A phenylalanine in a loop near the target's C terminus marked one end of the binding site, which also took in a hydrophobic patch on the helices. The target was an HTH iclR-type domain-containing protein from Thermococci, and the binder was a 122-residue nanobody. All structures and binding outcomes were computed, not measured.

Target sequence: MKNVKVLEALGDGPKTIEEIAEKTGVPAMEVRRYLLRFVEQGKVESYQKDGKLYWKLKEKDELEEEFKYV

Starting nanobody: QVQLQESGGGLVQPGGSLRLSCAASGFTFSLFAMSWVRQAPGEGREWVSYISPIRGTTYYARSVKGRFTIARDNVKNTLYLLMDSLKSDDTAVYYCARHRNFRLSLDNIDHWGQGTQVTVSS

Modelled complex:
């Protein structure tokens, strides 16, 4: 499934849309669409660095006090 | 329709081992973080363990760390809990839980299984 490939591509670190498209073979416009859906779902976030837009897994939010010893 | 179905519970002696399974269907399992949560009689729900979908990163409650192992099989759409060195305090109903996103918080769980009973008794 293309959405799974796009999400898995972020497993080893943040990437631009172009890097994800190259790694997955998914067209950049489709990659953008899947990433925006993942942002809506709280699975992905974006940030800018050196004029480029990067996308990353949103796996490590600050843990709530009750879970900090996991 | 999202379904989570636990199995593998039972009666075991202290020091014993069990493997719990959770069969997942009705959603793309490989996209979702999953947890085990337990509830002892008369108690609130206690989070036990968590596994992320992409990196397979695991977390454990302090009370079970070193004794329990969470695992997932994204081909079989199955979540596991391997329980070793069981104690009477581990007696509870164990629930398979799906997270809406990747956060650990119990408030982030959007689907629960029916539970499987684990009883540790001499």
């Amino acid at each position: 499934m293309k959405n799974v490939k796009v999400l898995e591509a972020l497993g080893d670190g943040p990437k631009t849309i172009e890097e994800i498209a190259e790694k997955t073979g998914v067209p950049a416009m489709e990659v953008r669409r899947y990433l925006l859906r993942f942002v809506e779902q709280g699975k992905v976030e974006s940030y800018q660095k050196d004029g480029k837009l990067y996308w990353k897994l949103k796996e490590k939010d600050e843990l709530e006090e009750e879970f900090k010893y996991v | 329709q999202v379904q989570l179905q636990e199995s593998g519970g039972g009666l075991v002696q202290p020091g014993g081992s069990l493997r719990l399974s959770c069969a997942a269907s009705g959603f793309t399992f490989s996209l979702f973080a999953m947890s085990w949560v337990r509830q002892a009689p008369g108690e609130g729900r206690e989070w036990v363990s968590y596994i992320s979908p992409i990196r397979g990163t695991t977390y454990y409650a302090r009370s079970v760390k070193g004794r329990f192992t969470i695992a997932r099989d994204n081909v079989k759409n199955t979540l596991y809990l391997l329980m070793d060195s069981l104690k009477s305090d581990d007696t509870a109903v164990y629930y398979c839980a799906r997270h809406r996103n990747f956060r650990l918080s119990l408030d982030n769980i959007d689907h629960w299984g029916q539970g499987t009973q684990v009883t540790v008794s001499s």

Numbering runs sequentially along each chain, not by an antibody scheme. Initially, the binder's CDR1 and CDR2 loops covered the patch around target L7, CDR3 met target G42, K43 and L63, and framework W47 rested against that phenylalanine, F67. Each candidate was built on the best design so far, called the working design.

## Candidate 1: position 32

In simulations of the complex, the variant with F to K at position 32 was predicted to bind far less favorably than the starting design. In CDR1, F32 had only grazed target K43, yet the variant could not be placed reliably. A new positive charge beside that lysine may have been repelled.

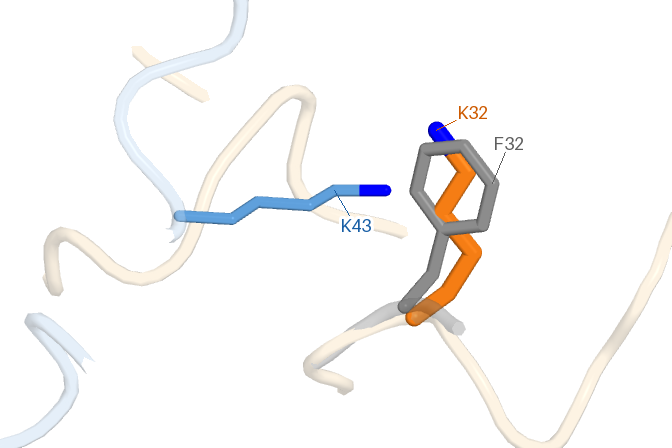
F to K at position 32 near target K43, with the old side chain gray, the new one orange and the target blue. Only one of the repeated predictions is pictured each time, with dashes for its possible hydrogen bonds; a bond that most other predictions lack is treated as absent in the text.

## Candidate 2: positions 28 and 55

According to the predictions, T to Y at position 28 with R to H at position 55 severely compromised binding. Binder T28 had merely brushed target M1 and V4, whereas R55 had hydrogen-bonded to the backbone of target G11, lain against L57 and formed a salt bridge with E59. No dependable pose remained. Shorter, mostly neutral histidine probably could not replace arginine, though neither substitution was tested alone.

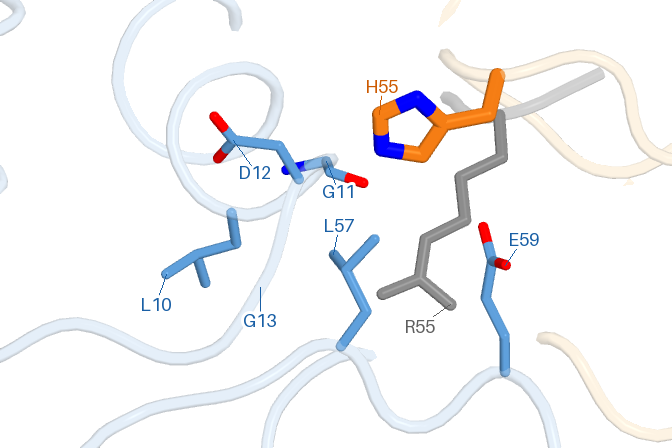
R to H at position 55, overlaid on the earlier pose near target G11, L57 and E59.

## Candidate 3: position 31

Modelled against the target, L to F at position 31 performed far worse than the working design. Binder L31 had nestled among target V4, L7 and F38, with a backbone hydrogen bond to K43. Phenylalanine kept the hydrophobic character but gave no convincing complex, suggesting that its ring was too bulky.

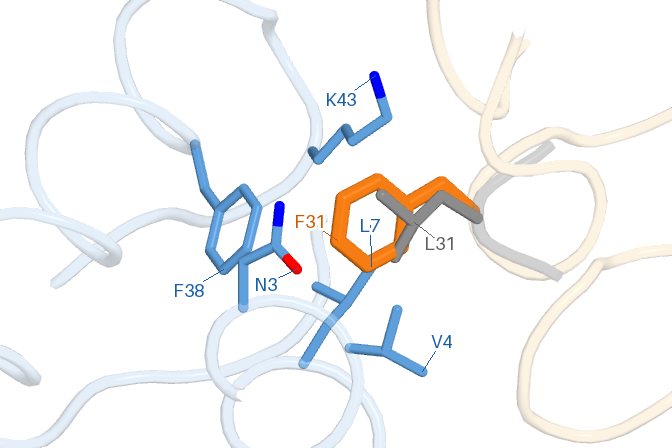
L to F at position 31 among target V4, L7, F38 and K43.

## Candidate 4: position 105

Binding was computed for S to Y at position 105, which neither helped nor hurt. This CDR3 serine had made no lasting contact, and tyrosine only skimmed target F67, probably burying too little surface to matter. Serine stayed.

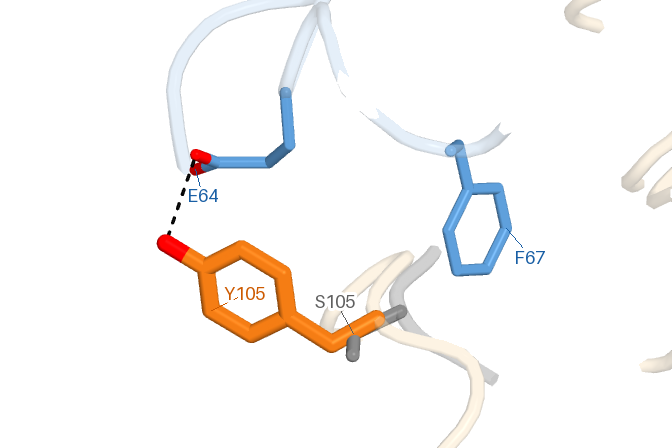
S to Y at position 105 near target E64 and F67.

## Candidate 5: position 54

The variant with I to V at position 54 was predicted to bind more favorably than the working design and was carried forward. In CDR2, isoleucine had touched target L7, E8 and L57; valine, one carbon smaller, kept L7 and L57. Elsewhere, binder L106 gained contact with target V70, while binder R55 stopped packing against target G11. The smaller branched side chain may have let the nanobody settle differently.

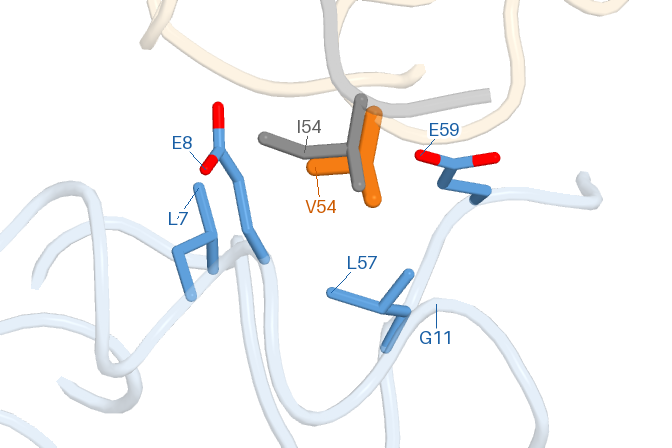
I to V at position 54 beside target L7, E8 and L57.

## Candidate 6: positions 50 and 54

Y to H at position 50 with V to Y at position 54 appeared to weaken predicted binding drastically. Binder Y50 had lacked a consistent contact, while V54 had sat against target L7 and L57. Crowding by tyrosine there could explain why no reliable pose emerged, although the histidine may have contributed.

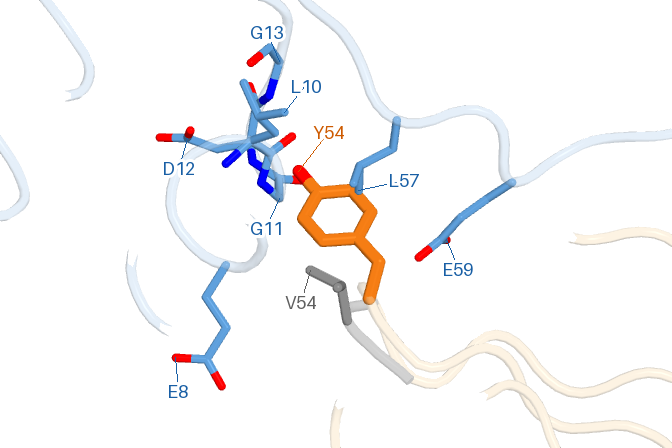
V to Y at position 54, overlaid on the earlier pose near target E8, G11, L57 and E59.

## Candidate 7: positions 59 and 102

The candidate with Y to S at position 59 and F to H at position 102 performed far worse in modelling than the working design. Binder Y59 had no regular partner, but F102 in CDR3 had leaned on target K43. The variant's placement was uncertain, perhaps because polar histidine covered the lysine's hydrocarbon stem poorly, though the serine's effect could not be separated.

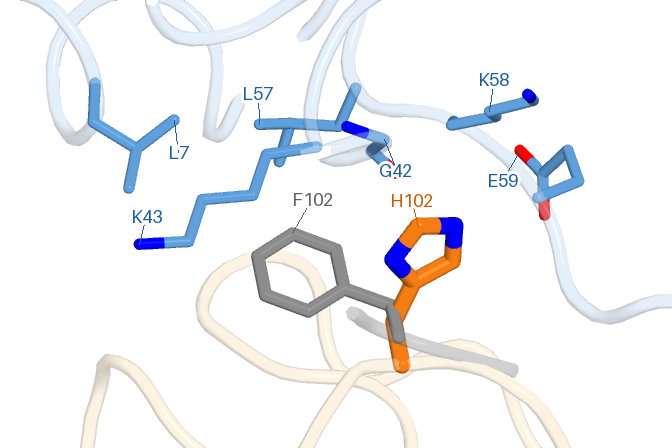
F to H at position 102 near target G42, K43 and E59.

## Candidate 8: positions 31 and 103

When evaluated together, L to F at position 31 and R to N at position 103 greatly hurt predicted binding. Binder L31 had occupied the patch around target L7, and R103 had formed a salt bridge with target E66, which neutral asparagine could not reproduce. No credible pose resulted, but the phenylalanine alone had already done that, leaving the salt bridge's value unknown.

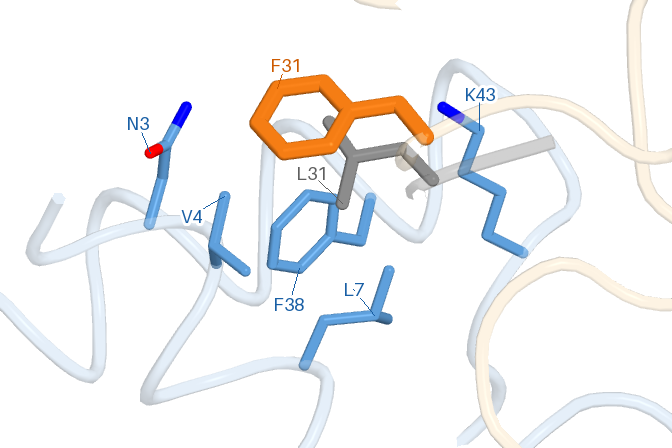
L to F at position 31 beside target V4, L7 and F38.

## Candidate 9: positions 31 and 32

In simulations, the variant with L to G at position 31 and F to M at position 32 was predicted to bind far less favorably than the working design. Glycine removed the side chain that had met target V4, L7 and F38, while methionine replaced the ring near target K43. The nanobody found no clear position, plausibly through lost hydrophobic contact, a looser CDR1, or both.

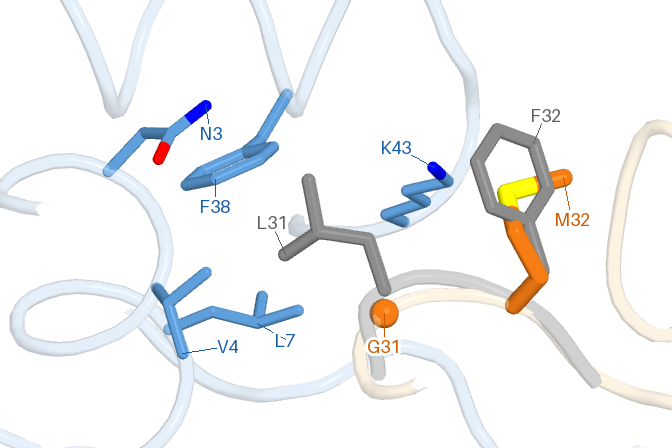
L to G at position 31 and F to M at position 32, overlaid on the earlier pose near target V4, L7, F38 and K43.

## Candidate 10: positions 53 and 54

P to Y at position 53 with V to L at position 54 appeared to compromise computed binding badly. Binder P53 had made no persistent contact, while V54 had fitted against target L7 and L57. Losing proline may have reshaped CDR2, or leucine may have fitted poorly; the modelled complex was too uncertain to tell.

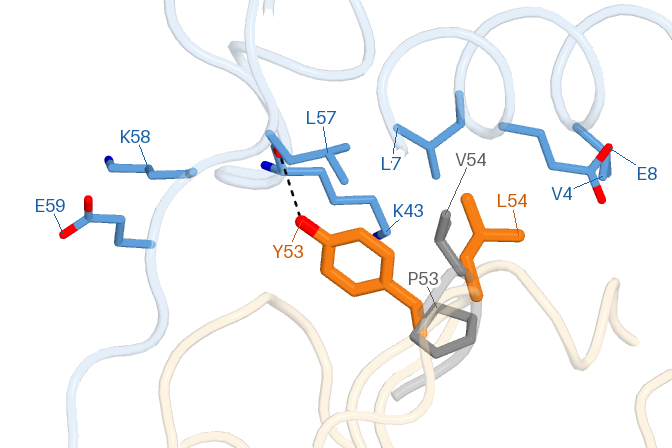
P to Y at position 53 and V to L at position 54 near target V4, L7, E8 and L57.

## Candidate 11: positions 28 and 104

In the models, T to V at position 28 with L to Y at position 104 performed on par with the working design. Binder V28 rested on target M1, which threonine had only brushed. Binder L104 by then lay against target F67, and tyrosine kept that contact while adding K60. Extra contact brought no net predicted gain, and neither substitution was kept.

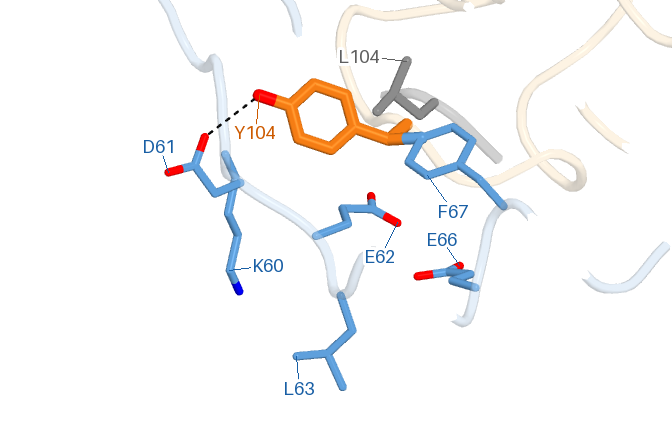
L to Y at position 104 near target K60, L63 and F67.

## Candidate 12: positions 104 and 106

Binding was computed for L to F at position 104 with L to Y at position 106, and the pair helped, joining the working design. Binder F104 retained leucine's contact with target F67, while Y106 touched target V70 more lightly than leucine had. The pose shifted, however: binder S52 now met target E59, and binder V54 and R55 gained backbone hydrogen bonds to it. These CDR3 substitutions may therefore have acted indirectly through CDR2, with neither separately creditable.

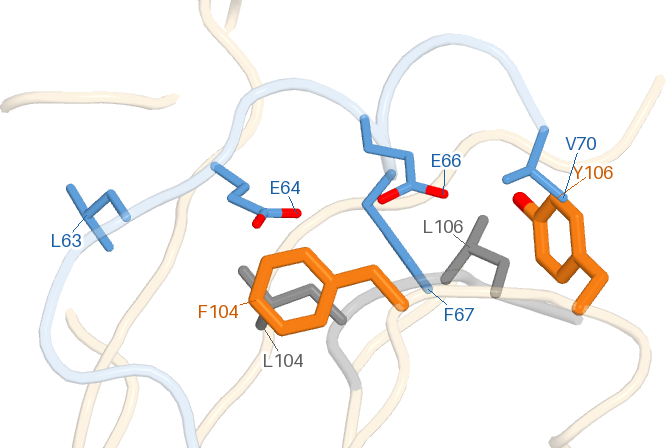
L to F at position 104 and L to Y at position 106 near target L63, F67 and V70.

## Candidate 13: positions 28 and 102

In complex with the target, the variant with T to F at position 28 plus F to E at position 102 was predicted to bind far less favorably than the working design. Binder T28 had lightly touched target M1 and V4, while F102 by then lay against both K43 and E59 of the target. No trustworthy pose remained. Glutamate may have repelled E59, although the new ring at 28 could also have interfered.

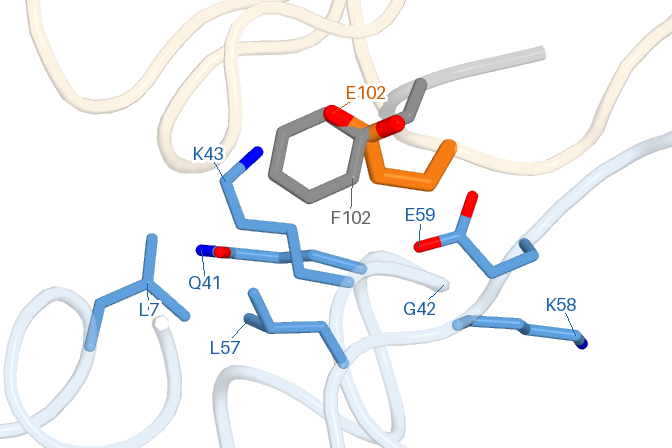
F to E at position 102 near target K43, K58 and E59.

## Candidate 14: positions 31 and 59

By the predictions, L to I at position 31 with Y to D at position 59 sharply impaired binding. Binder L31 had still contacted target V4, L7 and F38, and Y59 had reached target L63 and F67 in the shifted pose. The variant had no well-defined placement. Isoleucine's different branching may have fitted badly, or aspartate's charge may have been unwelcome beside hydrophobic residues.

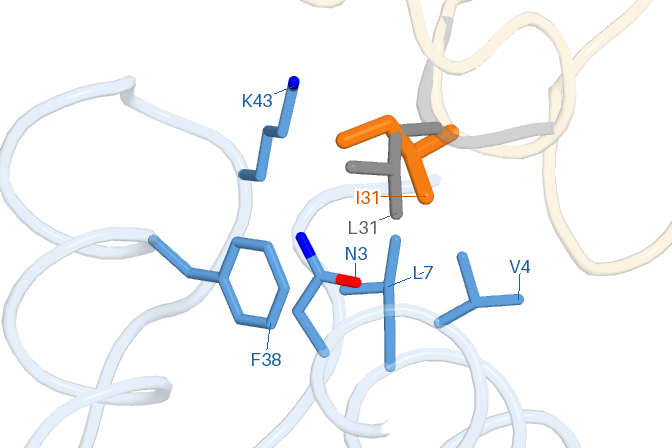
L to I at position 31, overlaid on the earlier pose near target V4, L7 and F38.

## Candidate 15: position 102

Against the modelled target, F to L at position 102 fared far worse than the working design. Replacing the ring that had covered target K43 and E59 left no reliable complex. This lone substitution suggested that hydrophobicity was insufficient and that a broad, flat face mattered.

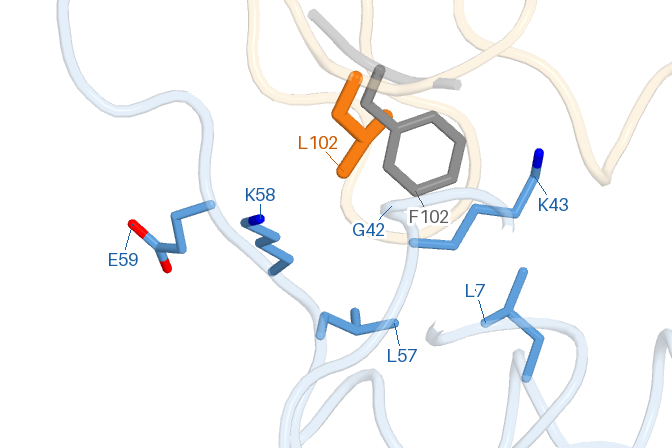
F to L at position 102 beside target K43, L57 and E59.

## Candidate 16: positions 59 and 104

Evaluated together, Y to N at position 59 and F to L at position 104 helped predicted binding and were carried forward. Binder Y59 had pressed against target L63 and F67, whereas asparagine only grazed L63. The restored leucine at 104 kept contact with target F67. These contacts did not explain the gain, and neither substitution was isolated.

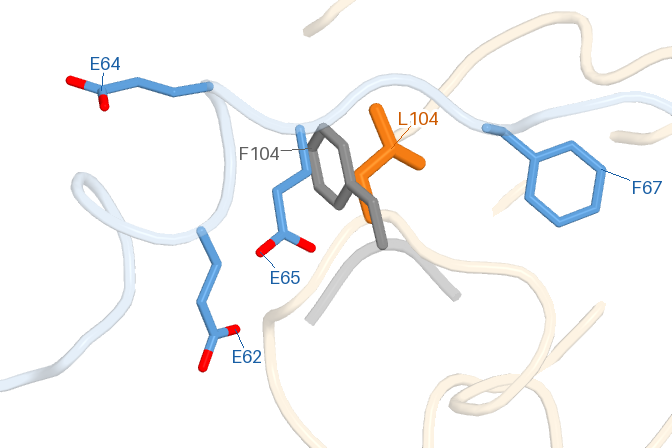
F to L at position 104 near target E62, E64, E65 and F67.

## Candidate 17: positions 30 and 102

In simulations, the variant with S to V at position 30 and F to N at position 102 was predicted to bind far less favorably than the working design. Binder S30 had scarcely reached target V4, while F102 had rested on target K43 and E59. The variant could not be positioned with confidence. Losing the ring was the likelier cause, given the result with leucine, though valine's share was unknown.

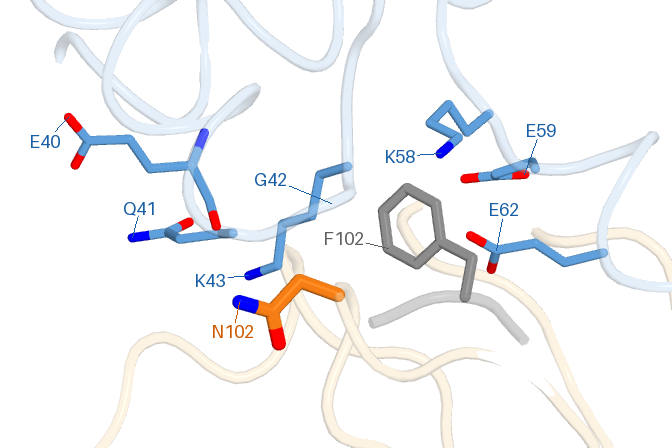
F to N at position 102, overlaid on the earlier pose near target G42, K43 and E59.

## What the predictions favored

Candidate 16 was the best overall: QVQLQESGGGLVQPGGSLRLSCAASGFTFSLFAMSWVRQAPGEGREWVSYISPVRGTTNYARSVKGRFTIARDNVKNTLYLLMDSLKSDDTAVYYCARHRNFRLSYDNIDHWGQGTQVTVSS

It carried I to V at position 54, Y to N at position 59 and L to Y at position 106. Its predicted binding was far better than the starting design's, with moderate confidence in the modelled interface.

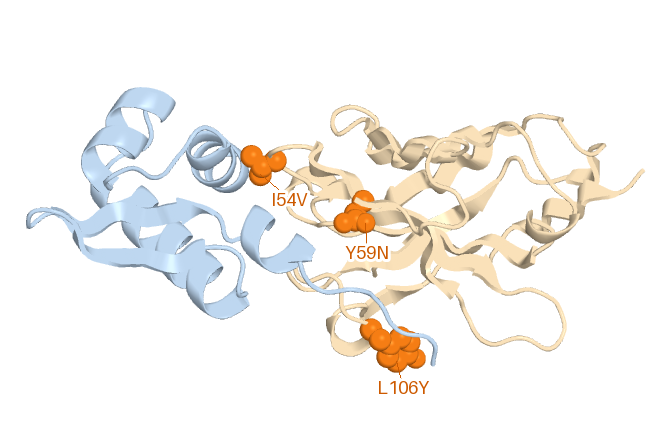
The final complex, with the target pale blue, the binder pale orange and side chains differing from the start as orange spheres.

On the target's helical patch, the predictions favored closely fitted aliphatic side chains: binder L31 against target V4, L7 and F38, and a small valine at 54 against target L7, E8 and L57. They favored phenylalanine at 102 across target K43 and E59. That glutamate also took hydrogen bonds from binder S52 and, through backbone contacts, V54 and R55, with the arginine additionally bonding to target G11's backbone. Near the C terminus, the preferred design surrounded target F67 with aromatic and aliphatic side chains from binder W47, L104, Y106 and I109.

The clearest things to avoid were phenylalanine at 31, lysine at 32 and leucine at 102, each strongly disfavored alone. Other replacements at 31 or 102, tyrosine or leucine at 54, and histidine at 55 also gave poor predictions, though they were tried only alongside another substitution.